# Fitting a nanobody to a Paenibacillus DUF3221 protein

This site on the DUF3221 domain-containing protein from Paenibacillus mixes greasy side chains with charged ones, many of them on loops. A binder has to cover nonpolar surface without stranding polar groups away from water. All structures and outcomes here come from computer prediction, not measurement.

Target: MKIFALLLTVLLTFSGCSSMESEGGAQRTEIIGNVTAEQLLAREPGADIFQWEGLVYLNAEEIEWVQEEELEPGDLVGTIQQVYEQNRPFVDGMATVLPEGTEIYESKPHLGPILLAKKGDTYIKYLALIEG

Starting nanobody: QVQLQQSGGGLVQAGGSLRLSCAASGRTSNIQNMGWFRQAPGKEREFVGGIFWRFDSTTYADSVRGRFTISRDDAKATVYLQMNSLKPEDTAVYYCATSDSLIGIRNPEKYGIWGQGTQVTVSS

The two are predicted to dock like this:
Amino acid sequence: MKIFALLLTVLLTFSGCSSMESEGGAQRTEIIGNVTAEQLLAREPGADIFQWEGLVYLNAEEIEWVQEEELEPGDLVGTIQQVYEQNRPFVDGMATVLPEGTEIYESKPHLGPILLAKKGDTYIKYLALIEG
Amino acid sequence: QVQLQQSGGGLVQAGGSLRLSCAASGRTSNIQNMGWFRQAPGKEREFVGGIFWRFDSTTYADSVRGRFTISRDDAKATVYLQMNSLKPEDTAVYYCATSDSLIGIRNPEKYGIWGQGTQVTVSS
Repeated sequence: MKIFALLLTVLLTFSGCSSMESEGGAQRTEIIGNVTAEQLLAREPGADIFQWEGLVYLNAEEIEWVQEEELEPGDLVGTIQQVYEQNRPFVDGMATVLPEGTEIYESKPHLGPILLAKKGDTYIKYLALIEG
Repeated sequence: QVQLQQSGGGLVQAGGSLRLSCAASGRTSNIQNMGWFRQAPGKEREFVGGIFWRFDSTTYADSVRGRFTISRDDAKATVYLQMNSLKPEDTAVYYCATSDSLIGIRNPEKYGIWGQGTQVTVSS
């Protein structure tokens, strides 16, 4: 009878349709450990970053708590060694925006995850992307 | 300046599912990370999972990976914790928290604003 077929079809379609689809937000990439340069650049291809001692440092101009810190350059910790090229792994001393030879300083007072890059007579704050 | 209101939780049998919500209000534009933590009786608060707002990316404690999923609704400034395949050892008070720090997503000391907590009880 037509009524029996309709009831069975409705049950199957509701069960199948409701259970197959994620109703929550978008699928999200999982980050395990500290964010890598490759992971960040996949999300933000134009990101201003460098890598130093295994950590990715991000230009912190948009990060209010970092910009509120009154910091001066401390000790020189090194210089940018090379500019990132897409066909190579991202390694320590590599930067996407900062030119080769850019001097990198510790912050003063010392705020552990912040380094300062010298640009002419000014300094740009960079924040290490650590998970803690 | 930011306030967090949690909802969801309750009693569920092992193998069941629950969805927790954490709605932020106030000055939410400064949120960089949102995290879920839990505390069982007699234990320290532990990280469960979190979301990096900027990168729209998540991370999870090993004990919940593959069972718990974090999602968000930007229009409501709300984060969800979908908990599937629940086990008795998931029994705890669950807290959401926000941070204006881009770092230390697993570190409860980096979170300045905390929700009130909600009990999740998983019975065998």

Numbering runs sequentially along each chain, without an antibody scheme. Every substitution is in the binder, and each step is made on, and compared with, the running best.

## CDR2 and the surface around target Ile31

The first step, p.Phe52Trp, ranks better and becomes the running best. Phe52 rests against target Ile31; tryptophan keeps that contact and also reaches target Val35, so its larger ring probably covers more nonpolar surface.

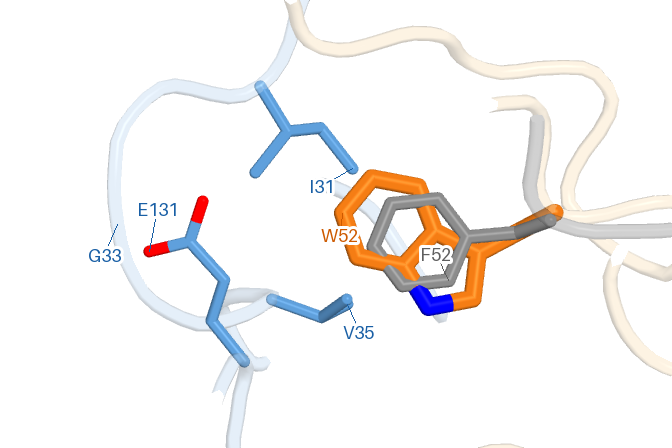
The substitution p.Phe52Trp beside target Ile31 and Val35, with the old side chain gray, the new one orange and target residues blue. These views use one predicted model apiece and draw its polar contacts as dashes; a bond that most other predictions lack is treated as absent in the text.

With p.Thr58Phe, the ranking is essentially unchanged, and threonine stays. Both residues lie against target Arg28. Phenylalanine keeps the backbone hydrogen bond to target Ile31 but loses the one to target Thr29, and its ring finds no new partner.

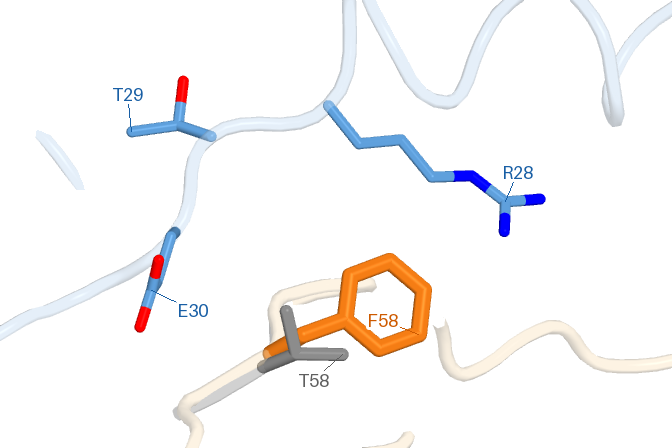
The substitution p.Thr58Phe with target Arg28, Thr29 and Glu30.

## Positions 55 and 106, in CDR2 and CDR3

The pair p.Phe55Leu + p.Arg106Asn ranks better and is carried forward. Leu55 retains phenylalanine's contacts with target Val35 and Leu40, exchanging target Leu129 for Arg43. Asn106 gives up arginine's salt bridge to target Glu131 but stays against it and forms a backbone-to-backbone hydrogen bond. Neither substitution can take the credit alone.

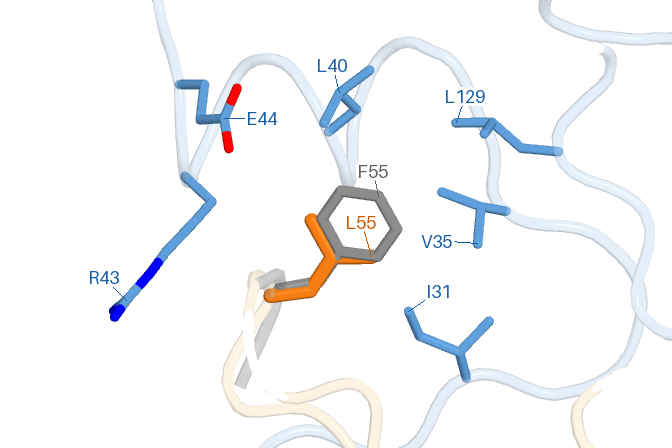
The substitution p.Phe55Leu among target Val35, Leu40, Arg43 and Leu129.

Next, p.Leu55Phe + p.Asn106Ala ranks worse and is dropped. Phe55 still meets target Val35 and Leu40, and a backbone hydrogen bond replaces leucine's packing against target Arg43. Ala106 loses the backbone bond to target Glu131 and only grazes it. The whole pose shifts, making the cause hard to locate.

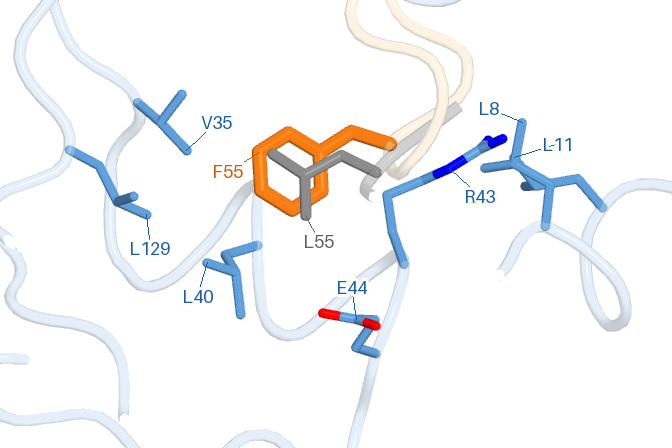
The substitution p.Leu55Phe near target Val35, Leu40 and Arg43.

## CDR2 between the target's loop and helix

The design ranks better with p.Ser57Phe, which joins the running best. Serine touches only target Ile31. Phenylalanine spreads across target Thr29, Ile31 and Val35 and reaches the helical Gln39, Leu40 and Arg43. The ring plausibly fills space that serine leaves open; even polar residues offer it carbon to lean on.

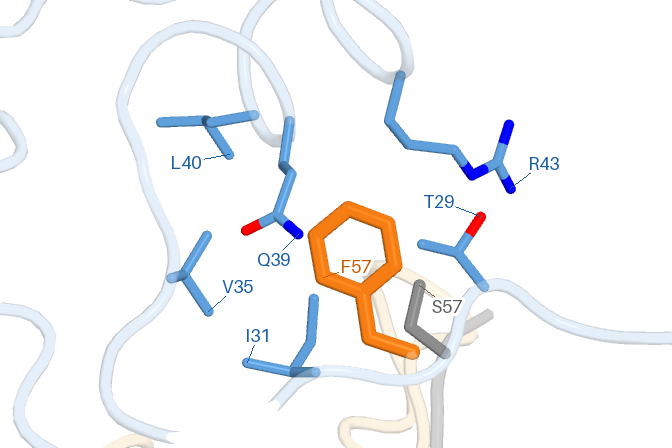
The substitution p.Ser57Phe amid target Thr29, Ile31, Val35, Gln39, Leu40 and Arg43.

Next door, p.Thr58Lys ranks far worse and is discarded. The backbone bonds to target Thr29 and Ile31 survive, but position 58 leaves target Arg28, and binder Asp56 loses its salt bridge to that arginine. Since bulky, neutral phenylalanine is tolerated here, repulsion between positive charges is a likelier cause than size.

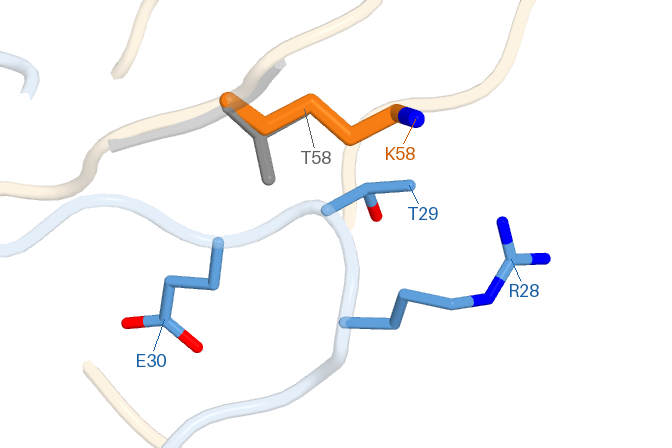
The substitution p.Thr58Lys beside target Arg28, Thr29 and Glu30.

## CDR3 along the target's C-terminal stretch

Introducing p.Leu102Glu makes the design rank worse, so leucine remains. Leu102 nestles against target Ile63, Leu127 and Leu129. Glutamate keeps Ile63 and hydrogen-bonds to target Trp65, but loses both leucines, while binder Ser101 loses its backbone bond to Trp65. The new bond probably cannot repay placing a charge on a greasy patch.

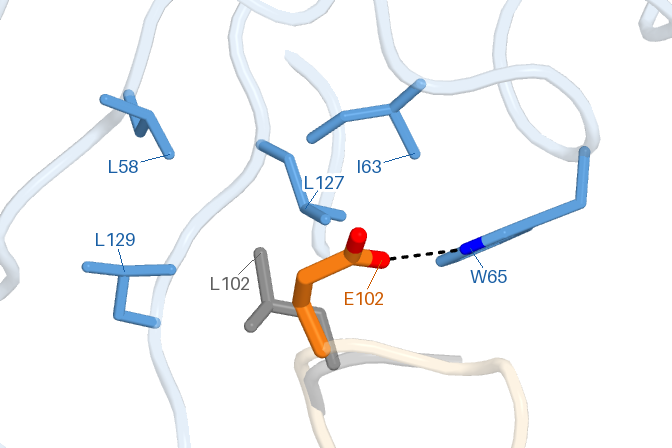
The substitution p.Leu102Glu with target Ile63, Trp65, Leu127 and Leu129.

At the same position, p.Leu102Ile ranks about level and is not adopted. Isoleucine only brushes leucine's partners and target Leu58. Looser contact at no clear cost suggests that nonpolar character matters more here than exact fit.

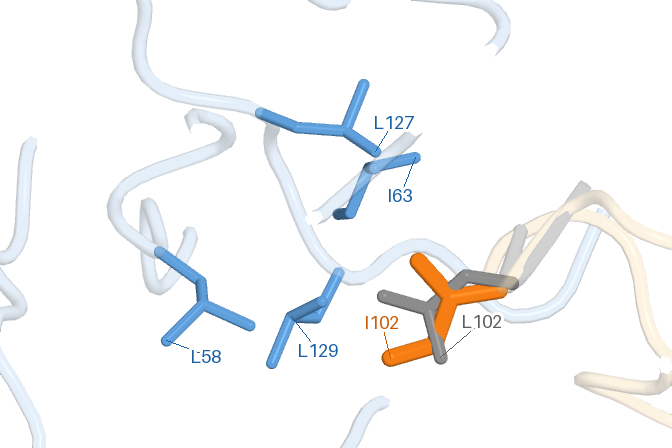
The substitution p.Leu102Ile near target Leu58, Ile63, Leu127 and Leu129.

On its own, p.Asn106Ala leaves the ranking about where it is, and asparagine stays. Alanine again loses the backbone bond and most of the contact with target Glu131, so these appear dispensable. This points toward Phe55 as the trouble in p.Leu55Phe + p.Asn106Ala, although the surrounding design has since changed.

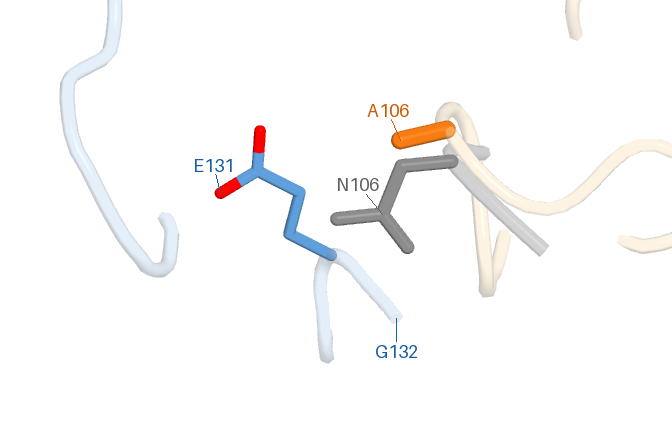
The substitution p.Asn106Ala beside target Glu131 and Gly132.

The combination p.Ile103Leu + p.Asn107Asp ranks far worse and is set aside. Leu103 keeps isoleucine's contacts with target Trp65, Pro113 and Leu127 but misses Ile130. Asn107 skims target Gly132, whereas aspartate has no stable partner. Altered branching could spoil the fit, or the added negative charge could be unwelcome near the target's acidic end; this step cannot separate the two.

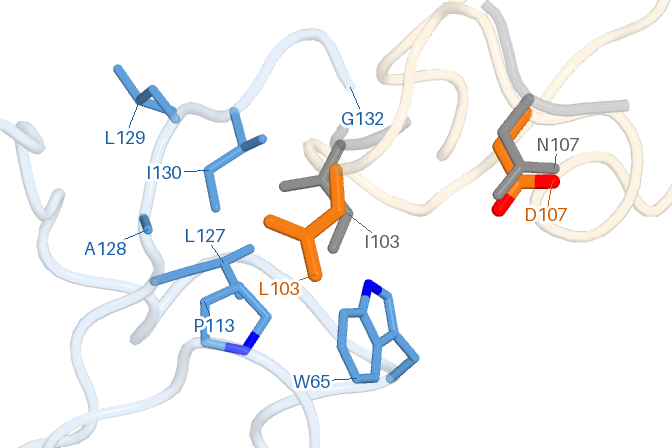
The substitutions p.Ile103Leu + p.Asn107Asp with target Trp65, Pro113, Leu127, Ile130 and Gly132.

## CDR2 beside target Glu131 and Glu44

After p.Thr59Ile the design ranks worse, and threonine is retained. Thr59 hydrogen-bonds to target Glu131 and to the backbone of target Ile31. Isoleucine has no hydroxyl and merely leans on Glu131, while binder Ile103 loses touch with target Trp65. The missing polar bonds are the likely cost, even though binder Asn106 gains a hydrogen bond to Glu131.

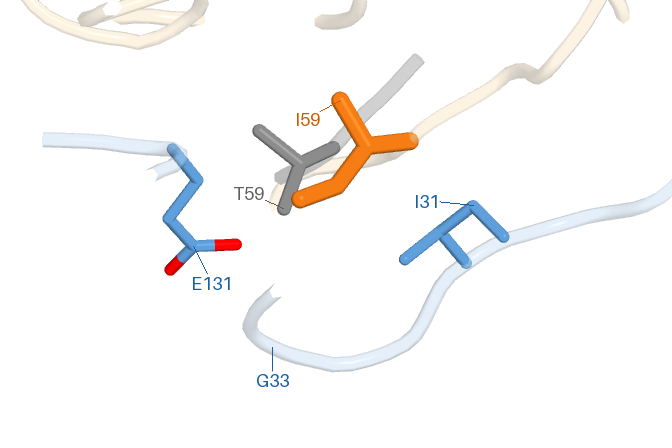
The substitution p.Thr59Ile near target Ile31, Gly33 and Glu131.

The substitution p.Leu55Trp ranks better and enters the running best. By now Leu55 touches target Leu40 and Glu44, with a backbone bond to target Arg43. Tryptophan keeps Leu40 and that bond, adds packing against target Arg43, Leu58 and Leu129, and hydrogen-bonds to Glu44. Phenylalanine shows no advantage over leucine, so an aromatic ring alone seems insufficient; the indole's reach and its NH group may be what suit this mixed surface.

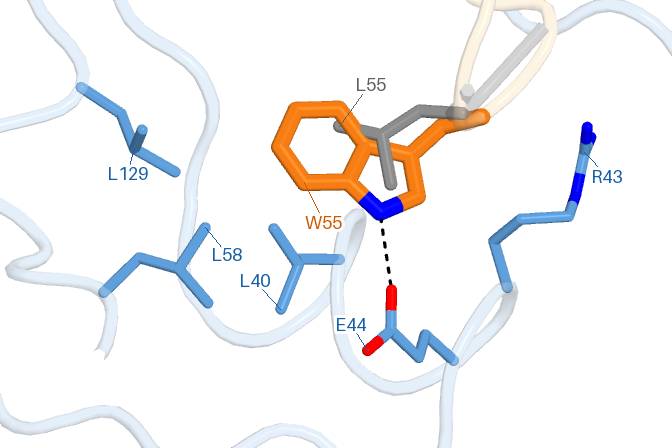
The substitution p.Leu55Trp among target Leu40, Arg43, Glu44, Leu58 and Leu129.

## Contacts across the three CDRs

Together, p.Gln32Asp + p.Phe57Ser rank far worse and are not kept. In CDR1, Gln32 has only a faint contact with target Ile63, and aspartate has no lasting one. Ser57 shrinks the broad phenylalanine footprint to target Ile31 alone, while binder Trp52 loses target Val35 and binder Trp55 loses target Leu58. Given the earlier gain from Phe57 alone, its removal probably explains much of the drop, though Asp32 may contribute.

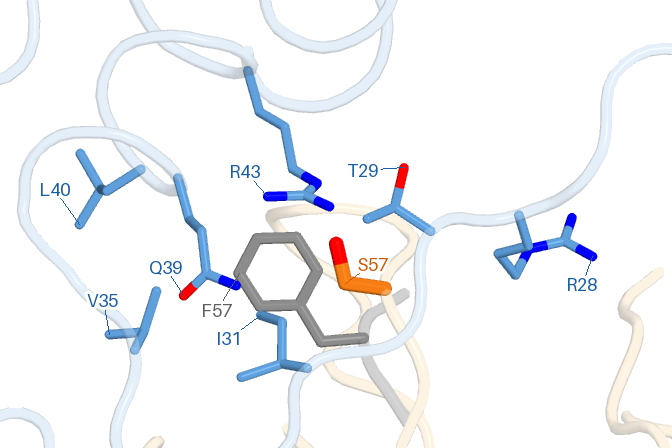
The substitution p.Phe57Ser with target Thr29, Ile31, Val35, Gln39, Leu40 and Arg43.

In CDR3, p.Asp100Asn makes no appreciable difference to the ranking, so aspartate stays. Asp100 lightly touches target Ile63 and Trp65, and asparagine just Trp65. The charge appears to matter little at this margin.

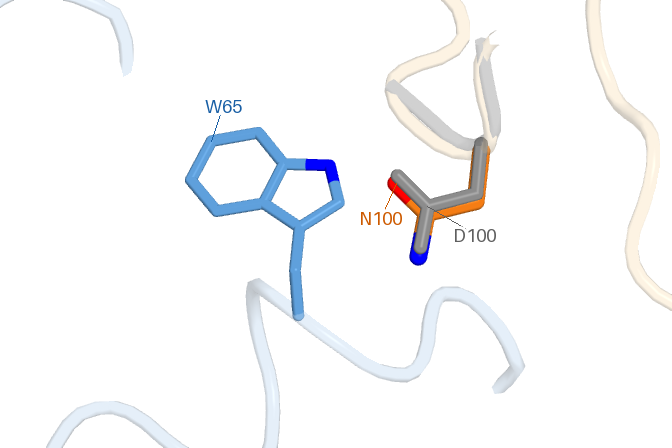
The substitution p.Asp100Asn beside target Trp65.

The pairing p.Arg54Met + p.Phe57Val ranks far worse and is left behind. Arg54 forms salt bridges with target Glu44 and Glu62, which neutral methionine cannot make, and valine is much smaller than the ring spanning target Thr29 to Arg43. The model cannot place this variant reliably, so its contacts are unknown and either substitution could be responsible.

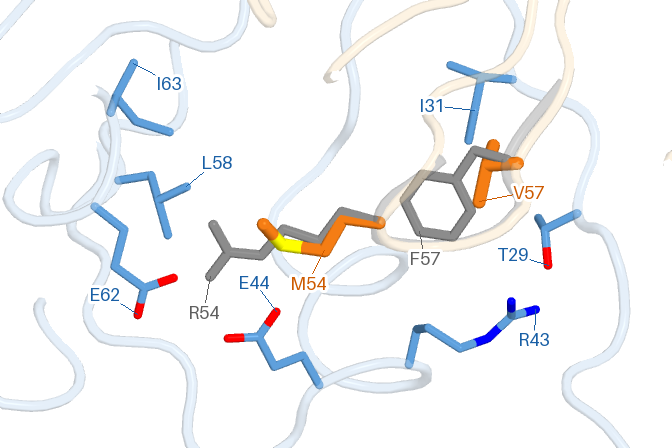
The substitutions p.Arg54Met + p.Phe57Val, laid onto the earlier design's pose, with target Thr29, Ile31, Arg43, Glu44 and Glu62.

## What this target asks of a binder

The overall best carries p.Phe52Trp + p.Phe55Trp + p.Ser57Phe + p.Arg106Asn. It ranks far better than the starting nanobody, and its interface is predicted with confidence.

Final nanobody: QVQLQQSGGGLVQAGGSLRLSCAASGRTSNIQNMGWFRQAPGKEREFVGGIWWRWDFTTYADSVRGRFTISRDDAKATVYLQMNSLKPEDTAVYYCATSDSLIGINNPEKYGIWGQGTQVTVSS

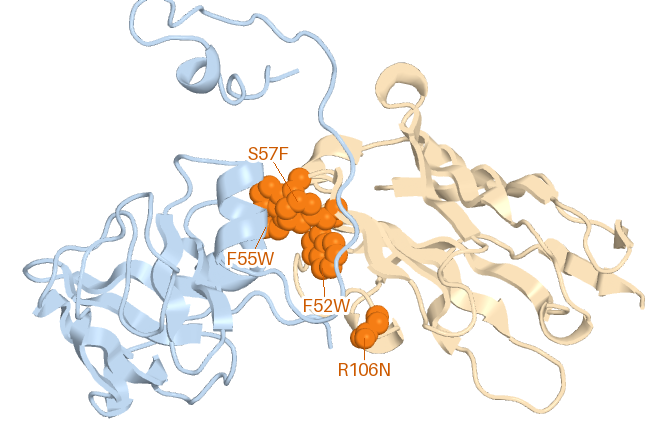
The final complex, with the target pale blue, the binder pale orange and side chains that differ from the start as orange spheres.

The predictions favor large aromatic side chains in CDR2: Trp52 over target Ile31 and Val35, Phe57 between the target's loop and helix, and Trp55 reaching target Leu40, Leu58 and Leu129 while bonding to Glu44. In CDR3 they favor leucine or isoleucine at 102, facing target Leu127 and Leu129. The best model also seats binder Ile103 against target Ile130 and pairs the backbone of binder residues 104 to 106 with the target's C-terminal stretch.

Around this core, the predictions favor a hydroxyl at binder position 59 and a neutral residue at 58. Binder Asp56 pairs with target Arg28, and binder Arg54 with target Glu44 and Glu62, although neither is tested alone. Binder positions 100 and 106 appear more forgiving.

The choices to avoid, by these predictions, are a positive charge at 58, a negative charge at 102, a purely nonpolar residue at 59 and a small side chain at 57. Leucine at 103 and aspartate at 107 are disfavored as a pair.